User: What is the target, and where is the antibody modelled to sit on it?

Advisor: It is a CPXCG motif-containing cysteine-rich protein from Gammaproteobacteria. The site spans several strands and their neighbouring loops, mixing acidic side chains with aromatic and other nonpolar ones.

User: Here is the target sequence: MEQIERDFYARDAEDQQAFLTQTWCNECMEADLGMKEPREYEVDGVIYIEGQCVKCSAPVFTEIADEDTDGDWDDEA

And here is the starting antibody Fv: VH: QVQLVQSGAEVKKPGASVKVSCKASGYTYSSAITNWMRQAPGQGLEWMGWIVQSDGNAKYADKFQGRVTFTLDTSISTAYMELSRLRSDDTAVYYCARFDSIGGLPFAYWGQGTLVTVSS VL: DVVMTQSPLSLPVTLGQPASISCRSSQSLQYSERTILLHWYLQKPGQSPQLLIYKASNRFSGVPDRFSGSGSGTDFTLKISRVEAEDVGVYYCMQSIQSPYTFGQGTKLEIK

Structure prediction before any mutation:
């Protein structure tokens, strides 16, 4: 399957802030430590925001399954 | 595409150290993480740790803590693994691998491997 | 540490026949409902490992569609619908949910 690169910085500032701060790090076992160096990409219709844990630098990411689906009936592709 | 080229095979005596290099070429990004694995002859793969390209933070597997050090030379896109106080059971092929591909593609790109032989 | 257990460890297969390899983890590899941090590699004789399947079910670029991955939680399967001579080698599952990142013992696939 192919990854489609997206532009994280095209999101409005509120969304950027939320994704950078509302994180889960499996390495630290802790929520909301934050991420740095975010990237956004899409695989099989699922959008990921991925970066490095601010505390331990391990990869962390957030999955956005329904960003374009609320109230939109043609996105179940 | 990312290519990882490792330094050549080495023969060492017990008690010595070895430093393996891993040079990246092609597209990379600053948040890339270089992982190090090893594989003893006829055996499976064992993770040794990682180093983050952008800040140099390293994580070492407990088994190697105190004997292994990862370093970077970003000016030549090269990561290094140094293993000290070598024992005969450190004989293995050592691999570097990168998380260079976007997110969740761990170890998509591997170096060709570096055989380190430790013999008396 | 997360222990990864593969079965079988040796898998002789007739050319053109299907093959199936199981991987079980000592704890859940579920990062989220949709994301599973379980990956499959093939190490052909004399080569570095190469990524086949990432996040349980996604084929890496250039991997033939006869390879498929499935599973969730702690139980995972790699399937080859029709084994070809180039598929010979050792298959490893690997988890990246928590360090130390760990591999299964390997499954050696051979043509019988």
């Amino acid at each position: 399957m192919e990854q489609i690169e997206r532009d994280f910085y095209a999101r409005d500032a509120e969304d950027q802030q939320a994704f950078l701060t509302q994180t889960w790090c499996n390495e630290c076992m802790e929520a909301d430590l934050g991420m740095k160096e975010p990237r956004e990409y899409e695989v099989d219709g699922v959008i990921y925001i991925e970066g490095q844990c601010v505390k331990c630098s391990a990869p962390v990411f957030t999955e956005i399954a329904d960003e374009d689906t609320d109230g939109d009936w043609d996105d179940e592709a | 595409q990312v290519q990882l080229v490792q330094s050549g095979a080495e023969v060492k005596k017990p008690g010595a150290s070895v430093k393996v290099s891993c040079k990246a070429s092609g597209y990379t990004y600053s948040s890339a993480i270089t992982n190090w694995m090893r594989q003893a002859p006829g055996q499976g793969l064992e993770w040794m740790g990682w180093i983050v390209q952008s800040d140099g933070n390293a994580k070492y597997a407990d088994k190697f803590q105190g004997r292994v050090t990862f370093t970077l030379d970003t000016s030549i896109s090269t990561a290094y693994m140094e293993l000290s106080r070598l024992r005969s059971d450190d004989t293995a092929v050592y691999y570097c691998a990168r998380f260079d591909s976007i997110g969740g593609l761990p170890f998509a790109y591997w170096g060709q491997g570096t055989l380190v032989t430790v013999s008396s | 540490d997360v222990v990864m257990t593969q079965s079988p460890l040796s898998l002789p297969v007739t050319l053109g026949q299907p093959a199936s390899i199981s991987c079980r983890s000592s704890q859940s590899l579920q990062y989220s409902e949709r994301t599973i941090l379980l990956h499959w590699y093939l190490q052909k004789p004399g080569q570095s490992p190469q990524l086949l399947i990432y996040k349980a079910s996604n084929r890496f670029s250039g991997v033939p569609d006869r390879f498929s991955g499935s599973g969730s939680g702690t139980d995972f399967t790699l399937k080859i619908s029709r084994v070809e001579a180039e598929d010979v080698g050792v298959y490893y599952c690997m988890q990246s949910i928590q360090s130390p990142y760990t591999f299964g013992q390997g499954t050696k696939l051979e043509i019988k």

How should I read the comparisons?

Advisor: All structures and effects come from computation, not from experiment. Each step is compared with the parent, meaning the best design so far. Residues are numbered sequentially along each chain, not by an antibody scheme.

User: Light-chain Tyr31 lies against target Trp24, Asn26 and Phe61, hydrogen-bonding to the backbones of Trp24 and Phe61, while light-chain Ser99 bonds to target Glu27. Does the light-chain p.Tyr31Asn + p.Ser99Met variant hold on more tightly?

Advisor: Seemingly not; its predicted grip loosens, and the parent stays. No reliable pose emerges. Losing the aromatic ring or the serine hydroxyl could each matter, but their effects cannot be separated here.

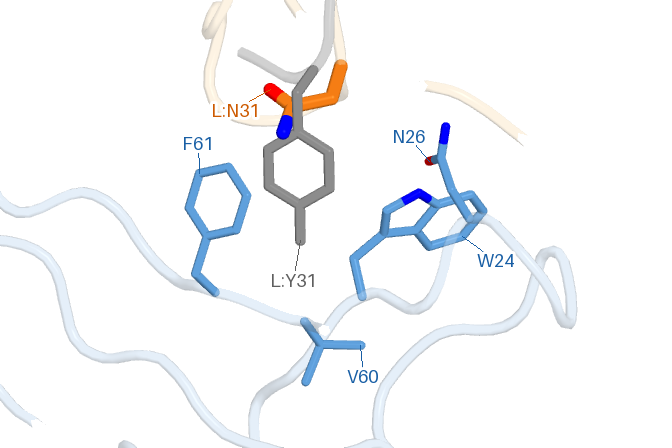
Light-chain p.Tyr31Asn overlaid on the parent's pose, with the old side chain gray, the new one orange, and target Trp24, Asn26, Val60 and Phe61 blue. Only one of the repeated predictions is pictured each time, with dashes for its possible hydrogen bonds; the text follows the consensus of the predictions, so the two can differ.

User: Heavy-chain Phe99 rests on target Pro59. Is the p.Phe99Tyr variant going to bind worse?

Advisor: No, better, by prediction, and it becomes the parent. The ring stays on Pro59 and the added hydroxyl hydrogen-bonds to target Glu50. In this setting, the gain probably comes from adding a polar contact without sacrificing packing.

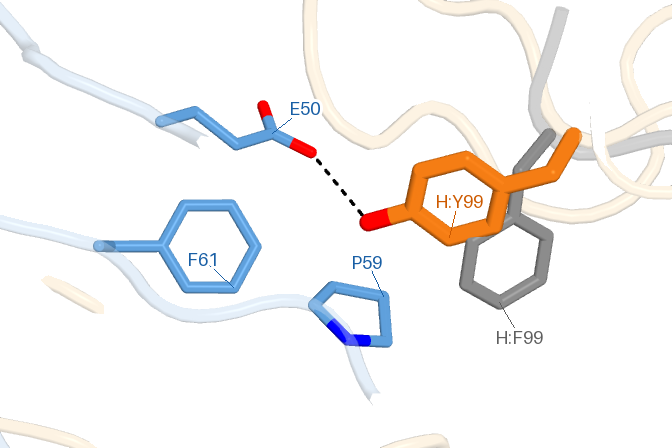
Heavy-chain p.Phe99Tyr with target Glu50, Pro59 and Phe61.

User: Is complex formation favoured or disfavoured by heavy-chain p.Tyr99Pro, which replaces that partner of target Glu50 and Pro59?

Advisor: Strongly disfavoured in the model, so tyrosine stays. The variant cannot be placed with confidence. Proline lacks both aromatic ring and hydroxyl, and its constrained backbone may distort CDR-H3, the third heavy-chain binding loop.

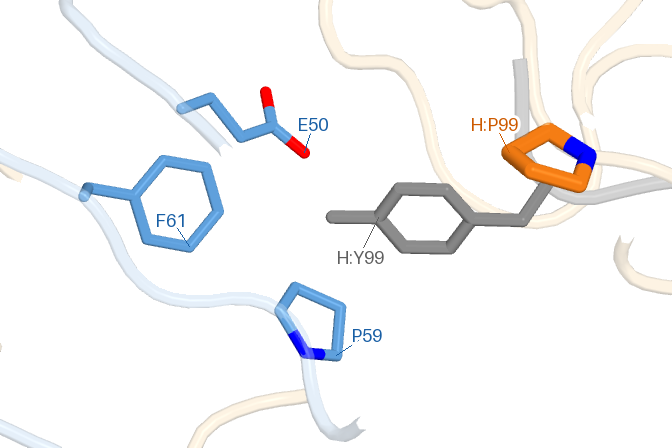
Heavy-chain p.Tyr99Pro overlaid on the parent's pose, with target Glu50, Pro59 and Phe61.

User: Light-chain Gln98 only grazes target Asn26, Glu27 and Met29. Does p.Gln98Ile tighten the hold?

Advisor: Seemingly not; the computed grip stays similar, and the parent is kept. Isoleucine just brushes Asn26 and Glu27, probably burying too little surface to benefit from being nonpolar.

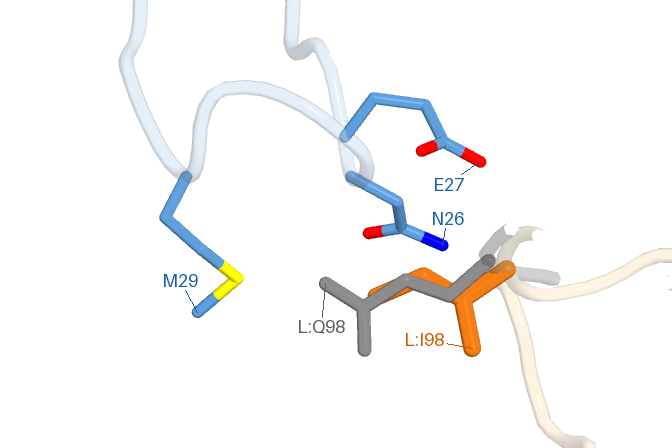
Light-chain p.Gln98Ile with target Asn26, Glu27 and Met29.

User: Light-chain Arg34 leans on target Val46 and Glu63, and its backbone hydrogen-bonds to the latter. Will p.Arg34Gly bind worse?

Advisor: Yes, worse, as modelled, so arginine remains. The new contacts are uncertain, but glycine removes the side chain that supplies the packing and may make the loop floppier.

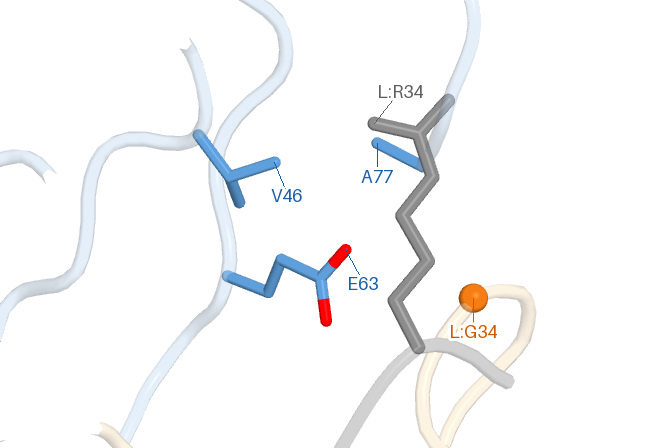
Light-chain p.Arg34Gly with target Val46, Glu63 and Ala77.

User: Heavy-chain Ile102 bonds through its backbone to target Gln3, and light-chain Gln98 still skims the target's Asn26 loop. Is association favoured or disfavoured by heavy-chain p.Ile102Leu + light-chain p.Gln98Lys?

Advisor: Neither; predicted formation is essentially unaffected, and the pair is dropped. Leucine meets target Glu5 and Arg39, while lysine stays peripheral. Heavy-chain Ile33 gains contact with target Gln52, but heavy-chain Asn57 loses its bond to target Ser57, so the changes may cancel.

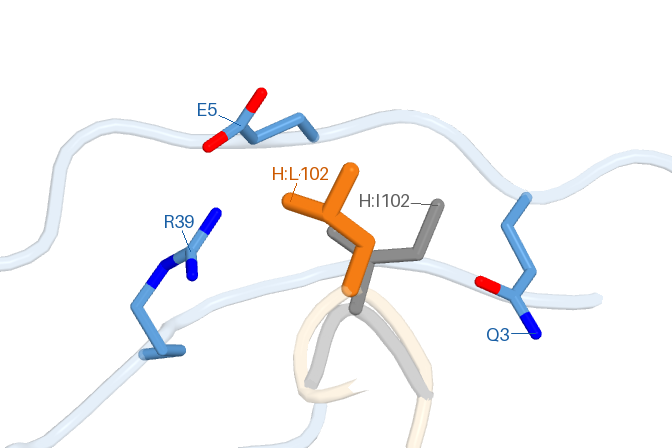
Heavy-chain p.Ile102Leu with target Gln3, Glu5 and Arg39.

User: Heavy-chain Ile33 hardly reaches target Gln52 and Ser57. Does the p.Ile33Tyr variant hold on more tightly?

Advisor: Seemingly yes, according to the prediction, and it becomes the parent. Tyrosine packs against target Pro59 and hydrogen-bonds to the backbone of target Ser57, so its greater reach apparently fills underused space. Nearby, heavy-chain Ser54 gains a bond to target Glu37, while heavy-chain Ser31 and Tyr99 lose theirs to target Gln52 and Glu50, respectively.

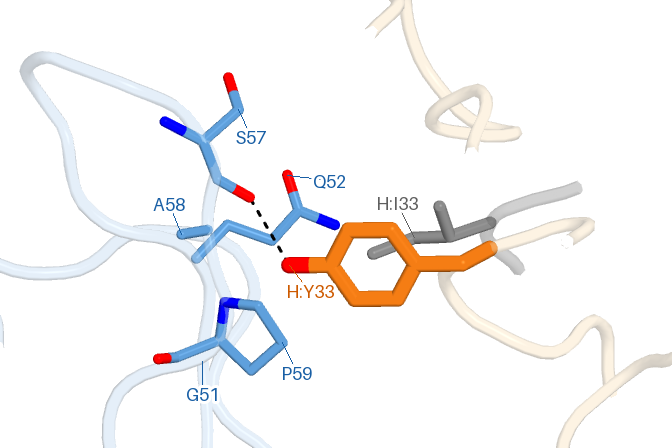
Heavy-chain p.Ile33Tyr with target Gln52, Ser57, Ala58 and Pro59.

User: Heavy-chain Gly56 has no lasting contact with the target. Is p.Gly56Ser going to bind worse?

Advisor: No, about equally in the model, and glycine stays. Serine finds no partner either, which probably explains the indifference.

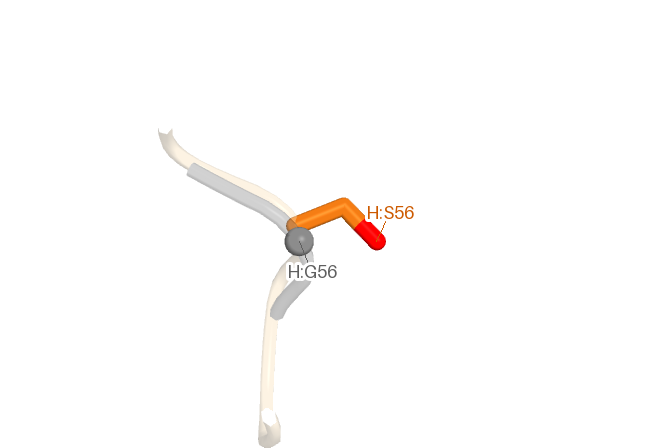
Heavy-chain p.Gly56Ser, with no target residue near enough to draw.

User: Heavy-chain Gly104 lightly touches target Gln3, Tyr41 and Glu50. Is complex formation favoured or disfavoured by p.Gly104Lys?

Advisor: Disfavoured, by prediction, so the parent stands. Lysine contacts target Pro59 and Phe61 and bonds through its backbone to Glu50, while heavy-chain Leu105 leaves target Gln3. These contacts do not explain the decline; perhaps the loop needs glycine's flexibility.

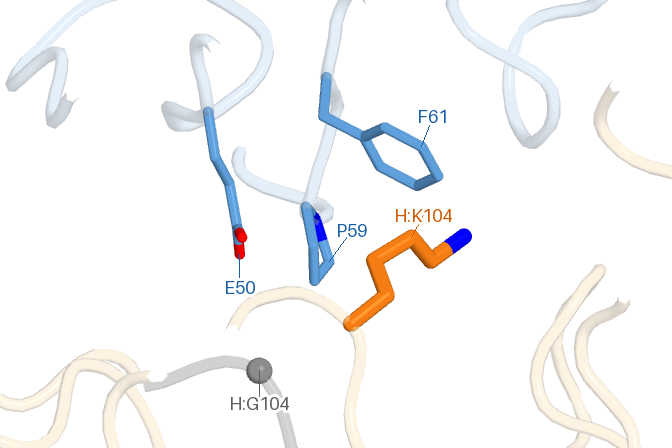
Heavy-chain p.Gly104Lys with target Glu50, Pro59 and Phe61, the parent overlaid on the new pose.

User: Heavy-chain Trp50 covers target Ser57 and Ala58, and light-chain Ser99 bonds to target Glu27 through backbone and side chain. Does heavy-chain p.Trp50Val + light-chain p.Ser99Tyr grip more tightly?

Advisor: Seemingly not; the modelled grip loosens greatly, and both are discarded. There is no dependable pose. Valine may leave a gap and tyrosine may crowd a small polar site, but neither can be blamed individually.

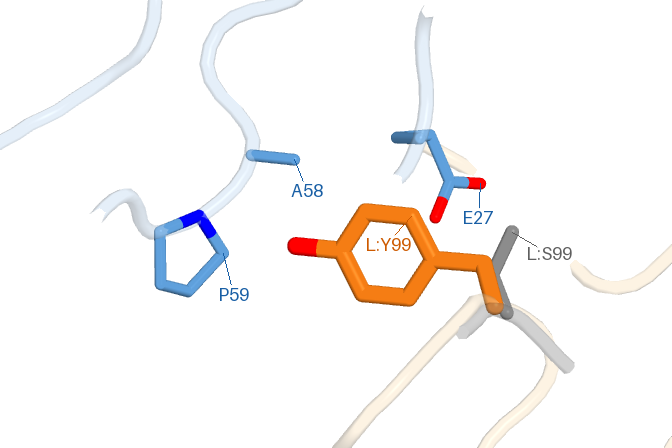
Light-chain p.Ser99Tyr overlaid on the parent's pose, with target Glu27, Ala58 and Pro59.

User: Heavy-chain Ile102 now touches target Gln3, Glu5 and Tyr41, with a backbone bond to Arg39, whereas heavy-chain Pro106 has no regular partner. Will heavy-chain p.Ile102Leu + p.Pro106Glu bind worse?

Advisor: No, it is predicted to bind better, and both carry forward. Leucine lies against target Met1, and glutamate makes no stable contact. Heavy-chain Ser101 and Gly103 engage target Tyr41, which loses its bond to light-chain Lys55, and heavy-chain Leu105 trades target Gln3 for Pro59. CDR-H3 seems to settle differently. Leucine also appears in an earlier neutral pair, but nothing isolates either substitution, so the credit stays joint.

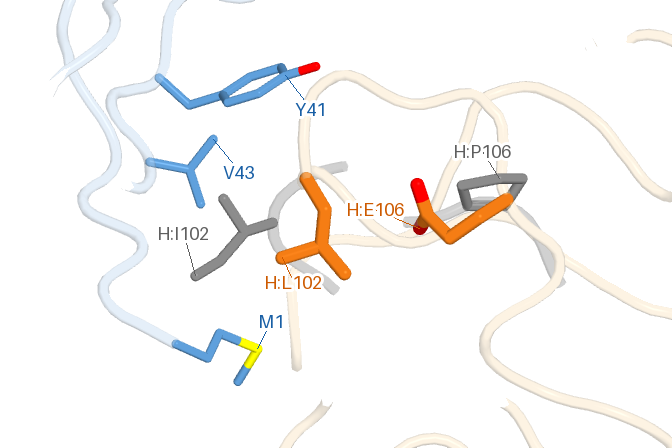
Heavy-chain p.Ile102Leu + p.Pro106Glu with target Met1, Tyr41 and Val43, the parent overlaid on the new pose.

User: Heavy-chain Tyr99 now merely brushes target Pro59, as light-chain Asn58 does target Asp44. Is the complex favoured or disfavoured by heavy-chain p.Tyr99Phe + light-chain p.Asn58Ser?

Advisor: Neither; computed formation is about the same, and the parent remains. Both replacements keep those faint contacts. With the bond to target Glu50 already gone, the tyrosine hydroxyl plausibly matters less than before.

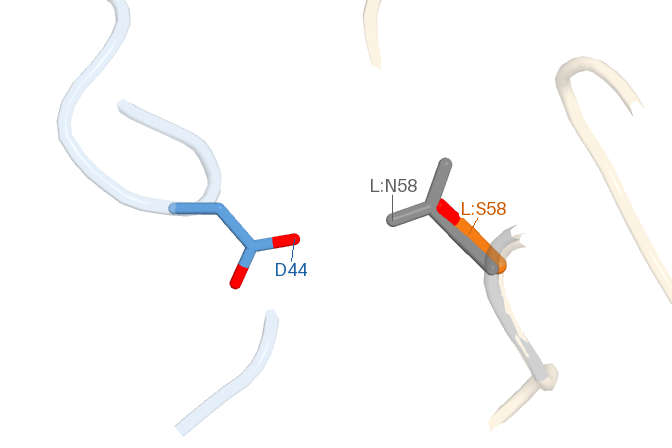
Light-chain p.Asn58Ser with target Asp44.

User: Light-chain Tyr31 sits against target Asn26 and Phe61 and bonds to the Phe61 backbone. Does p.Tyr31Asp hold on more tightly?

Advisor: Seemingly not; the predicted grip loosens sharply, so tyrosine stays. The antibody adopts a different pose, with aspartate only grazing target Lys55. Losing the ring probably removes an anchor, consistent with the earlier pair containing asparagine here, and a negative charge may suit this acidic surface poorly.

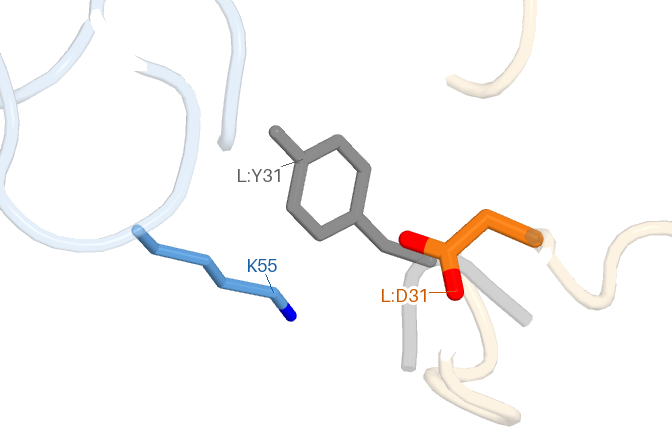
Light-chain p.Tyr31Asp with target Lys55, the parent overlaid on the new pose.

User: Light-chain Phe60 rests against target Met1. Is the p.Phe60Leu variant going to bind worse?

Advisor: No, about equally, as computed, and it is not adopted. Leucine loses the contact, suggesting that this touch on the target's terminus contributes little.

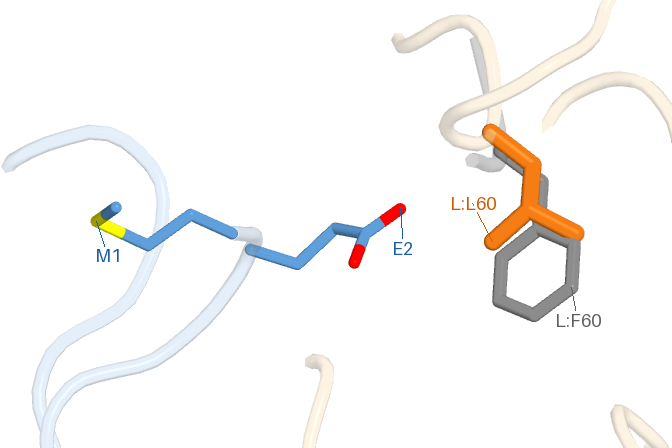
Light-chain p.Phe60Leu with target Met1 and Glu2.

User: The backbone of heavy-chain Gly103 bonds to target Tyr41, and light-chain Ser61 touches target Met1. Is complex formation favoured or disfavoured by heavy-chain p.Gly103Arg + light-chain p.Ser61Met?

Advisor: Heavily disfavoured in the prediction, so neither is kept. Arginine meets target Gln3 instead, and methionine has no steady partner. Heavy-chain Ser101 leaves target Tyr41, and heavy-chain Leu105 leaves target Pro59 and Phe61, although heavy-chain Tyr99 regains target Glu50. Arginine's bulk may displace CDR-H3, but its effect is not isolated.

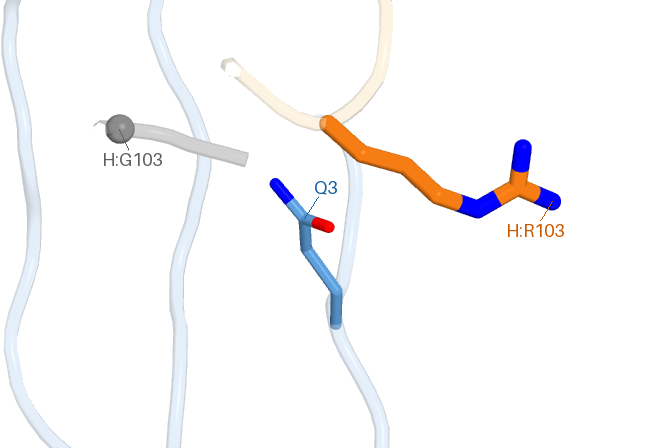
Heavy-chain p.Gly103Arg with target Gln3, the parent overlaid on the new pose.

User: Heavy-chain Leu105 spans target Pro59 and Phe61. Does p.Leu105Ala strengthen the hold?

Advisor: Seemingly not; the modelled grip loosens, and leucine is retained. Alanine makes no lasting contact, and heavy-chain Ser101 and Gly103 let go of target Tyr41. New polar links to target Glu27 and Glu50 do not compensate. Leucine probably both covers the nonpolar patch and steadies its own loop.

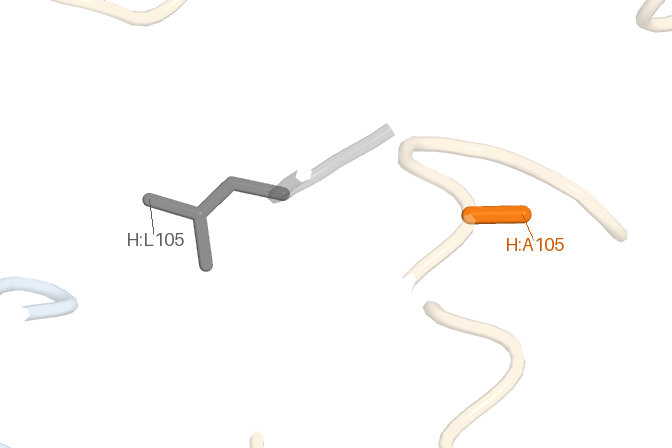
Heavy-chain p.Leu105Ala, the parent overlaid on the new pose, with no target residue near enough to draw.

User: Heavy-chain Tyr29 touches target Glu5, while heavy-chain Tyr33 lies on target Pro59 and bonds to the backbones of target Ser57 and Ala58. Will heavy-chain p.Tyr29His + p.Tyr33Val bind worse?

Advisor: Yes, far worse, by prediction, and the parent stays. Histidine scarcely reaches target Glu5 and Arg39, and valine only skims target Gln52. CDR-H3 contacts with target Tyr41 also disappear. Valine, like the original isoleucine, seems too short for tyrosine's job, though histidine may share the blame.

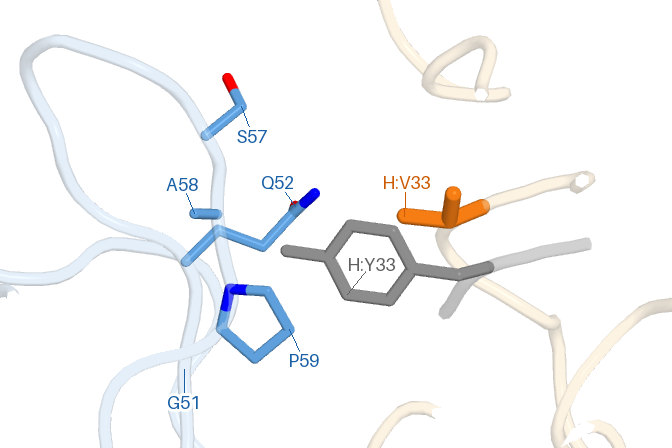
Heavy-chain p.Tyr33Val with target Gln52, Ser57, Ala58 and Pro59.

User: Light-chain Asn58 has only a glancing contact with target Asp44. Is association favoured or disfavoured by p.Asn58Ser alone?

Advisor: Neither; predicted formation is practically unaffected, leaving the parent in place. Serine touches Asp44 just as faintly, so this position appears peripheral.

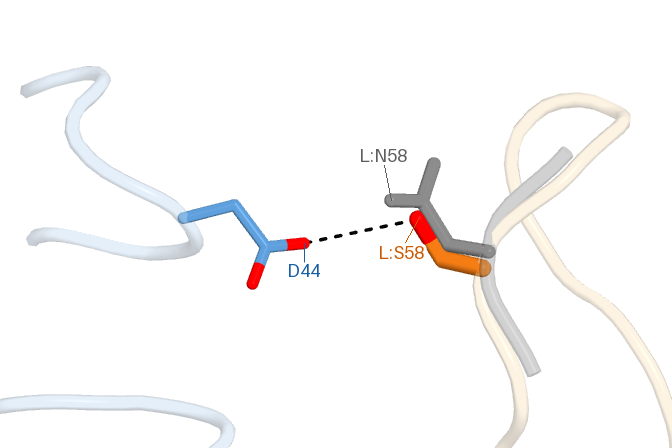
Light-chain p.Asn58Ser beside target Asp44.

User: Which design comes out best overall?

Advisor: The one carrying heavy-chain p.Ile33Tyr + p.Phe99Tyr + p.Ile102Leu + p.Pro106Glu, with the light chain unchanged. It is predicted to bind far better than the starting design, and its interface is modelled with confidence.

Its sequence is: VH: QVQLVQSGAEVKKPGASVKVSCKASGYTYSSAYTNWMRQAPGQGLEWMGWIVQSDGNAKYADKFQGRVTFTLDTSISTAYMELSRLRSDDTAVYYCARYDSLGGLEFAYWGQGTLVTVSS VL: DVVMTQSPLSLPVTLGQPASISCRSSQSLQYSERTILLHWYLQKPGQSPQLLIYKASNRFSGVPDRFSGSGSGTDFTLKISRVEAEDVGVYYCMQSIQSPYTFGQGTKLEIK

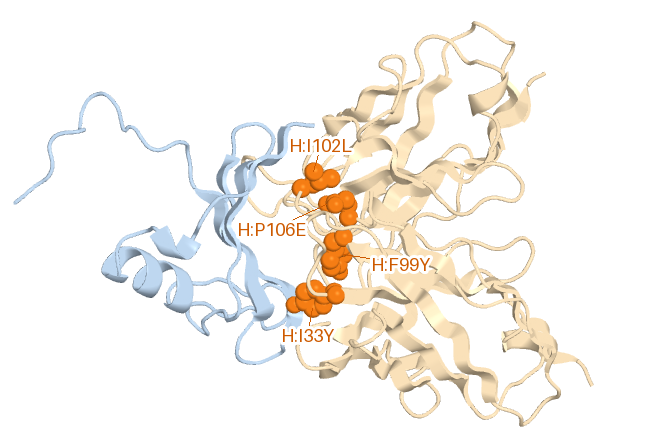
The whole final complex, with the target pale blue, the antibody pale orange, and side chains that differ from the start as orange spheres.

User: What does this target want from a binder?

Advisor: The predictions favour aromatic and sizeable nonpolar side chains over target Pro59 and Phe61. Heavy-chain Tyr33 and light-chain Tyr31 each combine ring packing with hydrogen bonding to the target's backbone, and heavy-chain Leu105 bridges the patch. They also favour an aromatic residue at heavy-chain position 99, arginine over glycine at light-chain position 34, and heavy-chain Leu102 with Glu106, a pair that accompanies new loop contacts with target Tyr41.

Heavy-chain Tyr29, Trp50 and Gly103 and the small, polar light-chain Ser99 look worth keeping, though that evidence comes only from paired substitutions. Heavy-chain position 56 and light-chain positions 58, 60 and 98 tolerate the replacements tried, without gain.

The predictions argue against shortening the central packing residues, placing aspartate at light-chain position 31 or proline at heavy-chain position 99, and putting long, positively charged side chains in place of the CDR-H3 glycines. Extra contacts alone are no guarantee of better predicted binding.